Changing a nanobody against a Streptomyces carrier domain

The target, a carrier domain-containing protein from Streptomyces: MDADDAVYRTARKLMSERFGVPVEDIRPDTTFDELDMDSLALAEFTFDLRDEFSVLLTTQDVNKRSTLTDVARILTKRLASRPPGTP

The starting binder, a 116-residue nanobody (VHH): EVKLVESGGGLVQPGGSLRLSCAASGSIFDIIRMGWYRQTPGKQRDLVADIVGVSTTNYGDSVKGRFTISRDNTKNTVYLQMNSLKPEDTAVYYCYGMVSANSNYWGQGTQVTVSS

Backbone model:
């Protein structure tokens, strides 16, 4: 997953805005544990991602060993399996 | 407010090629999914191709192997290369963009006509 990817950048923006993590500290390979995100923060982030992308996610998908790249990969896969509605 | 503008449609002979472009303007947010649907009179819009992020693509069965969707890196512009065009590809082609699950946008459409 490229850091220039729109899904990755959208997830990064959400993390930075909602949890106050400076965007420069969020690297593709940084774990959520390394960002000092505890279980409550990760659960809240999981729900925020569910709402933003309208996909199924669990705390097993978004855990302390995960990176934002891991999460963006999951989001992309689950979005792609859901075609958009027609008008 | 996001505006999608299609270009590149037209009249082409069977076996020919066209390249469609769609540019998004007015979005301060990244567009996480972009793509193309097509519609013939009296039918629903059908997926032609879309791209989630920069590289994850889906194709309709009838165009797989003939059409290629691509996207500039961070730009909100998507392209559809249409090769080996057939009369049954004749339709209005609509650009589609998703900013989030609740923010979806459609272009006005561009006519593609494949006829000898």
């Amino acid at each position: 997953m490229d850091a220039d990817d729109a899904v990755y950048r959208t997830a990064r923006k959400l993390m930075s805005e909602r949890f106050g993590v400076p965007v420069e500290d969020i690297r593709p390979d940084t774990t959520f544990d390394e960002l000092d995100m505890d279980s409550l923060a990760l659960a809240e982030f999981t729900f925020d991602l569910r709402d933003e992308f309208s996909v199924l996610l669990t705390t097993q998908d978004v855990n302390k060993r995960s990176t934002l790249t891991d999460v963006a990969r999951i989001l992309t896969k689950r979005l792609a399996s859901r075609p958009p509605g027609t008008p | 407010e996001v505006k999608l503008v299609e270009s590149g449609g037209g009249l082409v002979q069977p076996g020919g090629s066209l390249r469609l472009s769609c540019a998004a303007s007015g979005s301060i947010f990244d567009i996480i999914r972009m793509g193309w649907y097509r519609q013939t009179p009296g039918k629903q819009r059908d997926l032609v191709a879309d791209i989630v992020g920069v590289s994850t693509t889906n194709y309709g069965d009838s165009v797989k192997g003939r059409f290629t969707i691509s996207r500039d890196n961070t730009k909100n512009t998507v392209y559809l290369q249409m090769n080996s065009l057939k009369p049954e590809d004749t339709a209005v082609y609509y650009c589609y963009g998703m900013v989030s699950a609740n923010s979806n946008y459609w272009g006005q459409g561009t006519q593609v006509t494949v006829s000898s």

Residues are numbered sequentially along each chain, not by an antibody scheme. The site combined a largely hydrophobic helical patch on the target (A6, V7, T10, F53, T76, L79, A80) with charged neighbors such as D5, R9 and E52, and a proline-rich tail. The binder's CDR1 and CDR2 loops covered the patch, CDR3 reached its edge, and the framework met the tail. Every structure and binding outcome here was computed, and none was measured.

The first variant was I32A/R33K. In CDR1, I32 had packed against target V7, T10, F53 and L79, while R33 had hydrogen-bonded to the target backbone at L79 and R82 and rested on P84. In prediction, the pair was a setback. K33 still reached that backbone, but A32 only grazed the patch, and binder N58 lost its bond to target A80. Alanine was probably too small to fill the space isoleucine left.

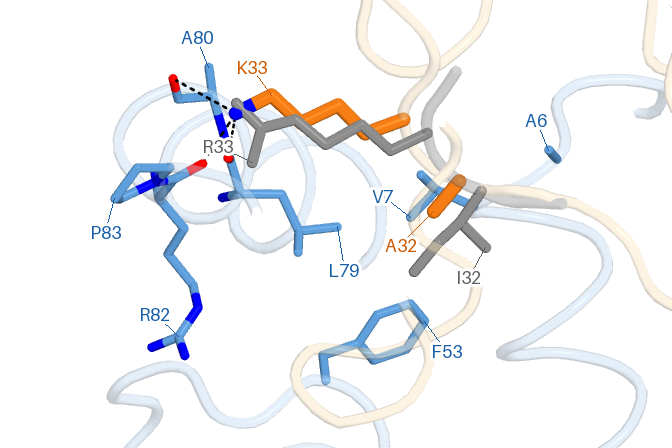
I32A/R33K near target V7, F53, L79 and R82, with old side chains in gray, new ones in orange and target residues in blue. Dashes in these pictures mark polar contacts in a single prediction; the text goes by what most predictions agree on, which may be fewer bonds.

D30N/D50N neutralized two aspartates. D30 in CDR1 had lain against target A6 and formed a salt bridge with R9, while D50 in CDR2 had just brushed target P84. Bearing these changes, the binder was predicted to bind less strongly. N30 kept the packing and hydrogen-bonded to target T10, and N50 stayed peripheral. The lost salt bridge is the likeliest cost.

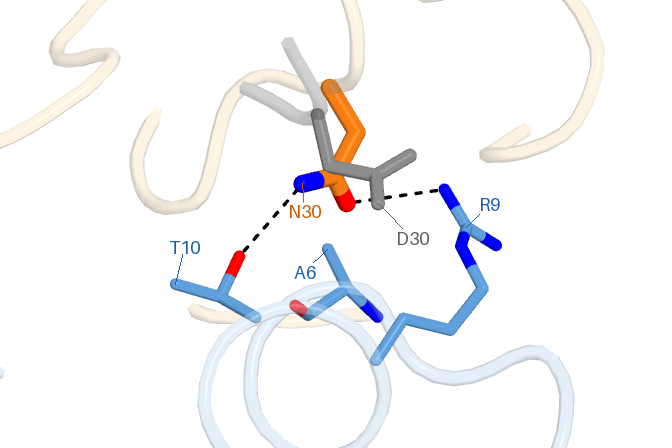
D30N beside target A6, R9 and T10.

D30M/I32Y replaced both the partner of target R9 and the isoleucine on the hydrophobic patch. With these introduced, binding was expected to weaken greatly. No reliable pose emerged, so there were no new contacts to read. Methionine cannot pair with arginine's charge, and tyrosine may have been too bulky.

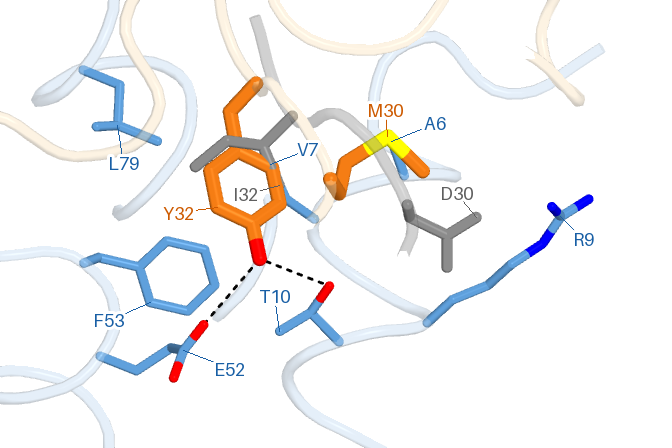
D30M/I32Y with target V7, R9, T10, F53 and L79.

R33Y/Y96H changed two residues that had rested on target P84, with R33 also bonding to the nearby backbone. Their modelled effect was to weaken binding sharply. The binder could not be placed with confidence, perhaps because a rigid ring cannot offer carbonyls the hydrogen bonds that a flexible arginine can.

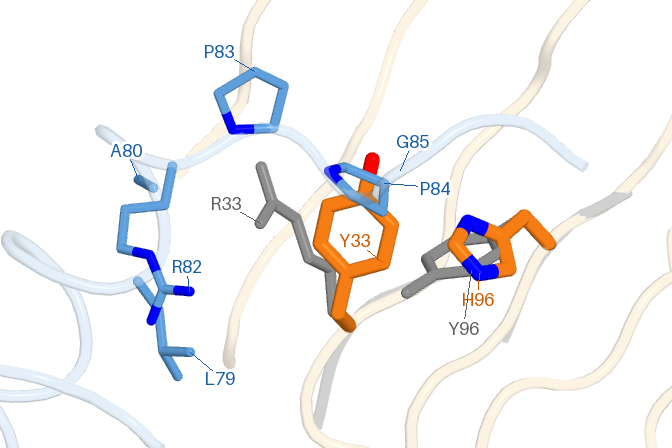
R33Y/Y96H laid onto the earlier pose, near target L79, R82 and P84.

G53D/T56Y altered CDR2, where G53 had skimmed target D5 and V7 and T56 had packed on target T76. The computed verdict was a large setback, with no dependable pose. Aspartate would put a negative charge near target D5, and tyrosine might crowd the helix at T76.

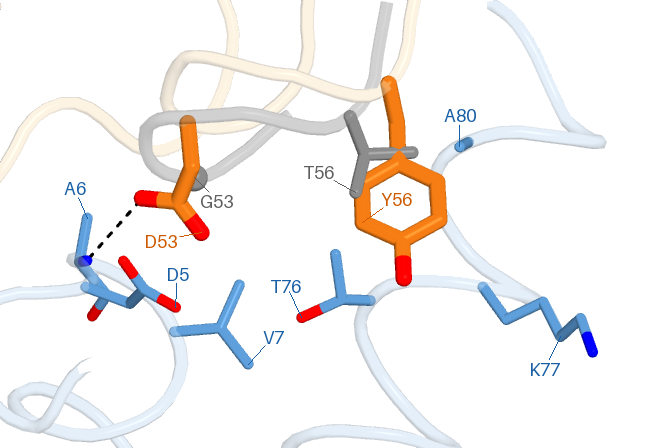
G53D/T56Y near target D5, V7, T76 and A80.

D30N/I32S returned to the residues facing target R9 and the patch around F53. Carrying both changes, the binder was predicted to bind far less strongly, and its position was uncertain. This fell further than the earlier variant containing D30N, which suggests that a small polar serine suits the patch poorly.

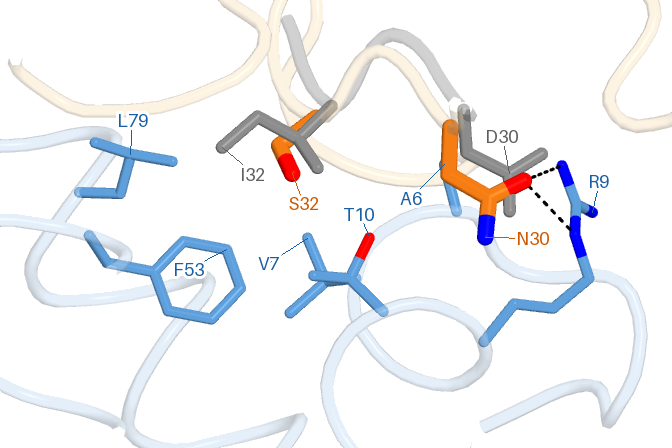
D30N/I32S with target V7, R9, F53 and L79.

R33W/Y96I put hydrophobic side chains where the binder had met the target backbone at L79 and R82 and the ring of P84. With them in place, predicted binding dropped steeply and no pose was convincing. Extra hydrophobic surface probably does little for backbone carbonyls that need hydrogen-bond donors.

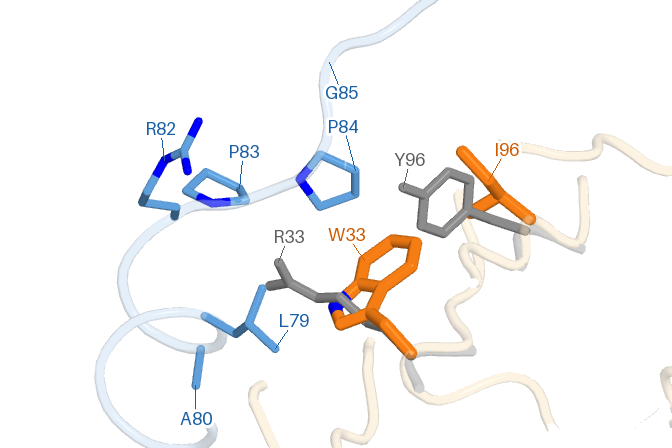
R33W/Y96I laid onto the earlier pose, near target L79, R82 and P84.

R33E/A101Y reversed the charge of the arginine bonded to target L79 and R82. It also enlarged A101 in CDR3, which had packed on target F53 and S54 and shared a backbone hydrogen bond with E52. The predicted effect was to weaken binding greatly, leaving no trustworthy pose. Glutamate cannot donate to carbonyls, and tyrosine may not fit where alanine sat.

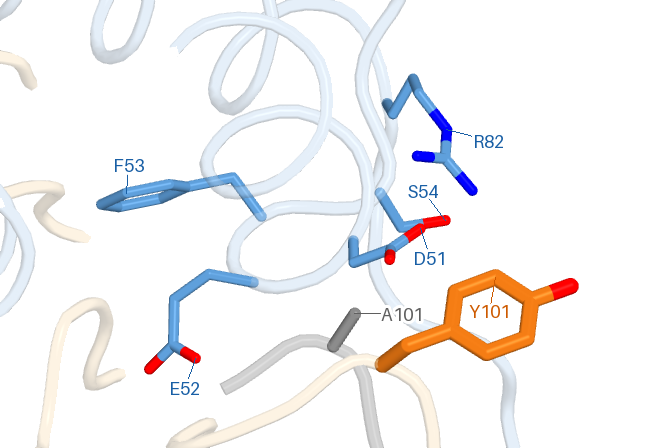
A101Y laid onto the earlier pose, near target E52, F53 and S54.

R33Q/S100K changed the same backbone-binding arginine along with S100 in CDR3, which had lightly touched target E52. In the model this was a major setback, and the complex was unresolved. Glutamine can donate hydrogen bonds but is shorter and uncharged, which may have outweighed any attraction between lysine and target E52.

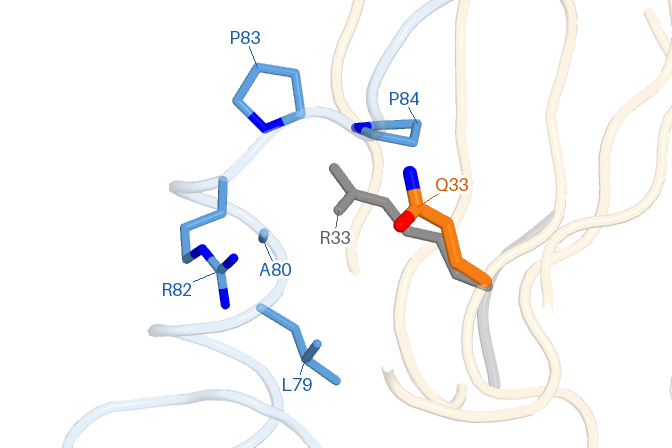
R33Q laid onto the earlier pose, near target L79, R82 and P84.

V52T/G53N made CDR2 more polar. V52 had packed on target T76, L79 and A80, and G53 had sat at the margin of target D5 and V7. So changed, the binder was expected to bind much less strongly, and it found no credible placement. Threonine has valine's shape but would bury a hydroxyl, while asparagine may have lacked room.

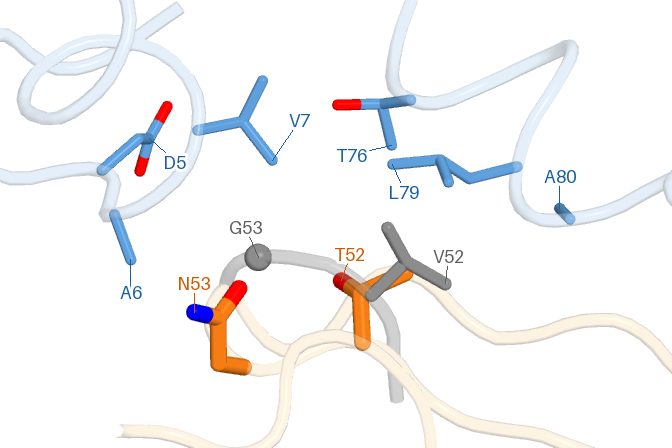
V52T/G53N near target D5, V7, T76, L79 and A80.

R33L/Y96K again changed the pair resting on target P84, including the arginine bonded to L79 and R82. Once these were introduced, modelled binding became far weaker, without a reliable pose. Leucine's side chain makes no hydrogen bonds, and a positive charge at binder position 96 apparently could not stand in for the one at 33.

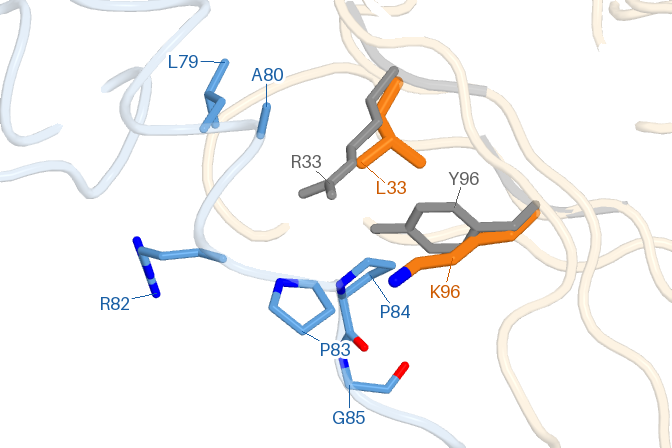
R33L/Y96K laid onto the earlier pose, near target L79, R82 and P84.

I28D/V54N changed I28 in CDR1, which had no lasting contact with the target, and V54 in CDR2, whose backbone had hydrogen-bonded to target D5. What this did to predicted binding was strengthen it. D28 stayed clear of the target, while N54 kept the backbone bond, packed on D5 and added hydrogen bonds to the target backbone at D4 and A6. An amide suits such an exposed loop, so N54 was the likelier contributor, though it was not tested alone. Both changes were carried forward into the best design so far.

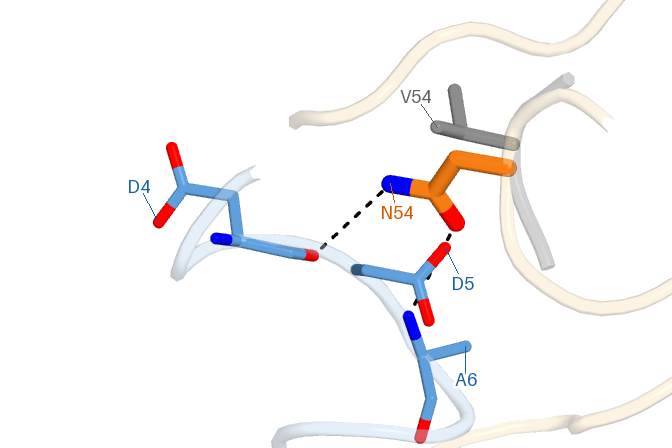
V54N beside target D4, D5 and A6.

G53S/N54P, made on that new design, replaced the glycine skimming target D5, A6 and V7 and the asparagine bonded to D4, D5 and A6. The predicted result was a setback. S53 formed hydrogen bonds to target D5, A6 and T76, but P54 only packed on target M1 and D5, and binder I32 slipped off target T10. Proline has neither a backbone NH nor a polar side chain, and serine's gains seemingly did not compensate.

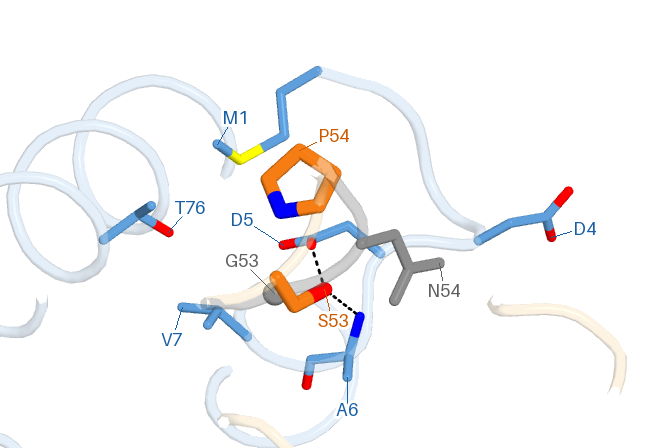
G53S/N54P with target M1, D4, D5, A6 and T76.

G53S/N54A changed the same two residues facing the target's D4 to V7 stretch. With this pair, the binder was computed to bind less strongly. S53 hydrogen-bonded to target D5, but A54 hardly reached it. As in the previous variant, binder T56 moved from target T76 to A80, so serine may have shifted the loop, adding to the loss of asparagine's bonds.

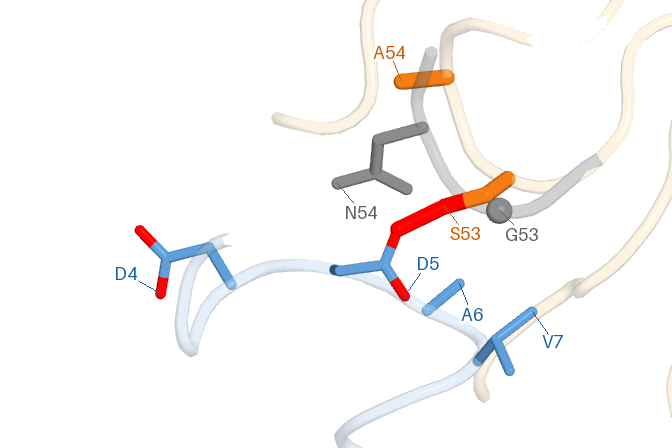
G53S/N54A beside target D4, D5, A6 and V7.

G53Y/N54D put a ring and an acid in place of the glycine and asparagine next to target D5. On their introduction, binding was predicted to weaken severely, and no pose was secure. Tyrosine probably had no room, and aspartate would face acidic target D4 and D5 without asparagine's ability to donate hydrogen bonds.

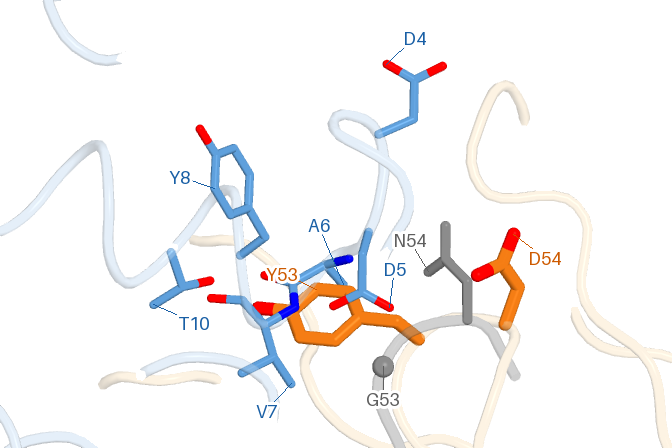
G53Y/N54D laid onto the earlier pose, near target D4, D5, A6 and V7.

D30L/I32Q revisited the salt bridge to target R9 and the packing on V7, T10, F53 and L79. The computed effect was to weaken binding greatly. Both new residues kept their predecessors' neighbors, and Q32 even hydrogen-bonded to target T10. However, the salt bridge was gone, as were the bonds from binder N54 to target D4 and binder A101 to target E52. Touching the same residues was apparently not enough with the charge removed and a polar amide on the patch.

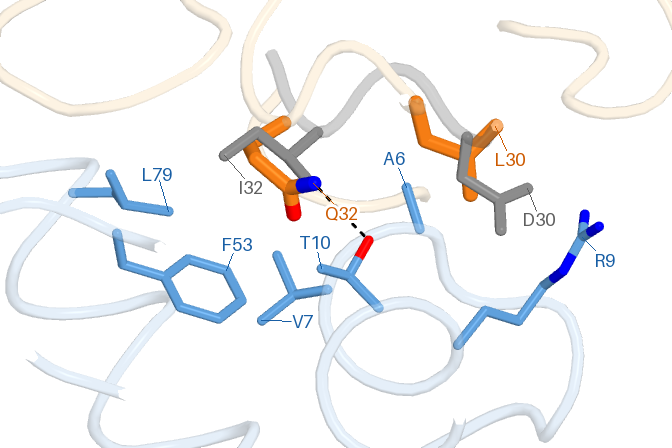
D30L/I32Q with target R9, T10, F53 and L79.

Y96S/A101P changed CDR3, where Y96 had rested on target P84 and A101 had touched target F53 and S54 and bonded backbone to backbone with E52. Prediction marked this as a setback. S96 lost touch with the target, and P101 packed on E52, F53 and S54 without the hydrogen bond, presumably because proline has no NH to donate. Binder I32 also lost contact with target L79.

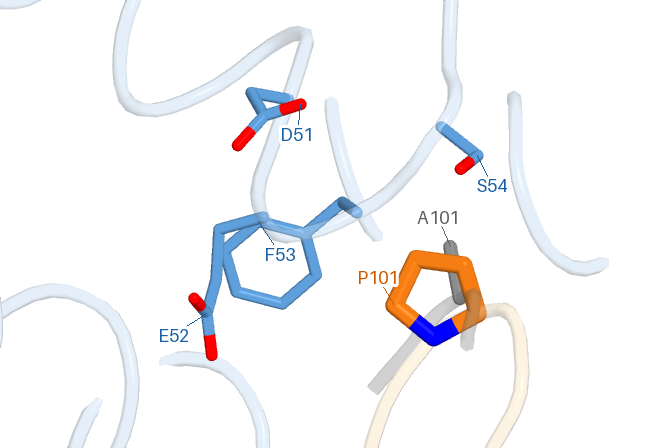
A101P beside target E52, F53 and S54.

N54W/S55K replaced the asparagine bonded to target D4, D5 and A6 and a serine with no regular target contact. Bearing these, the binder was expected to bind less strongly. W54 packed along that stretch and kept bonds to D4 and D5, while K55 only brushed target D2 and D5. Binder D30 lost its packing on target A6 and R9, and binder I32 left target V7, so the large ring may have displaced CDR1.

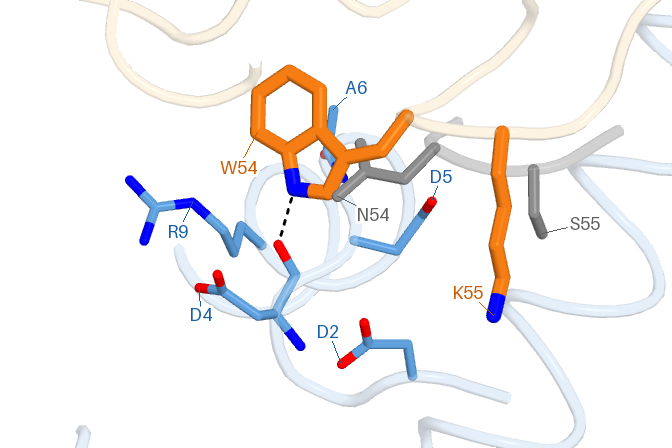
N54W/S55K near target D2, D4, D5, A6 and R9.

D50L/N102R changed D50 in CDR2, which had just grazed target P84, and N102 in CDR3, which had made no persistent contact. With these introduced, binding was predicted to improve. L50 made no steady contact, but R102 formed salt bridges with target D51 and E52. Binder I32 lost its contact with target L79, binder R33 with P84 and binder N54 its bond to A6. A long cation reaching the acidic pair plausibly outweighed those losses, though L50 may also have helped. Both changes were kept.

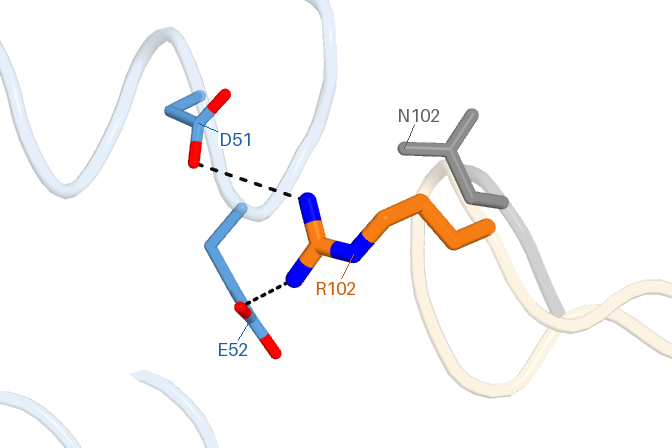
N102R beside target D51 and E52.

That variant was the best overall, differing from the start by I28D/D50L/V54N/N102R. It was predicted to bind far better than the starting design, with moderate confidence in the modelled interface.

The final sequence: EVKLVESGGGLVQPGGSLRLSCAASGSDFDIIRMGWYRQTPGKQRDLVALIVGNSTTNYGDSVKGRFTISRDNTKNTVYLQMNSLKPEDTAVYYCYGMVSARSNYWGQGTQVTVSS

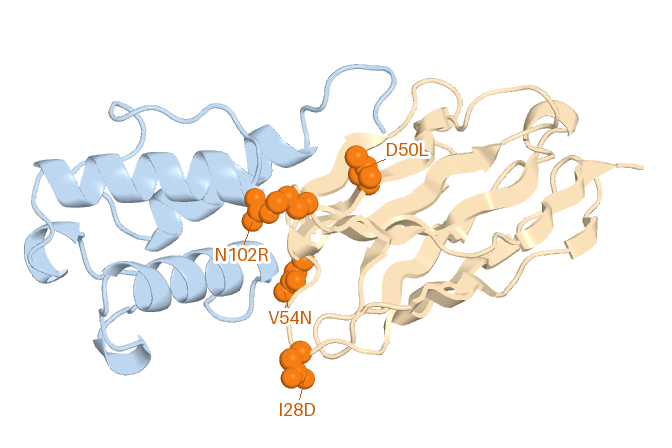
The whole final complex, with the target in pale blue, the binder in pale orange and side chains that differ from the start as orange spheres.

For this target, the predictions favor a hydrophobic center with matched charges around it. Medium-sized aliphatic side chains suit the center, with binder I32 on target V7, T10 and F53, binder V52 on target T76, L79 and A80, and binder M98 also on L79. At the rim, they favor an acid at binder position 30 for target R9 and an arginine at 102 for target D51 and E52.

They also favor hydrogen bonds involving the backbone, from binder R33 to target L79, N58 to target A80 and A101 to target E52. Asparagine did best at binder position 54, although only its backbone bond to target D5 persisted in the final model. Binder T56 on target T76 and W106 on target P87 completed the interface.

The predictions argue against replacing binder R33 or G53, removing the charge at 30, making 32 smaller, polar or aromatic, adding acids near target D4 and D5, and putting proline or a bulky ring at 54 or 101. Because every variant carried two changes, these preferences are inferences from pairs, and whether any of the designs really binds remains unknown.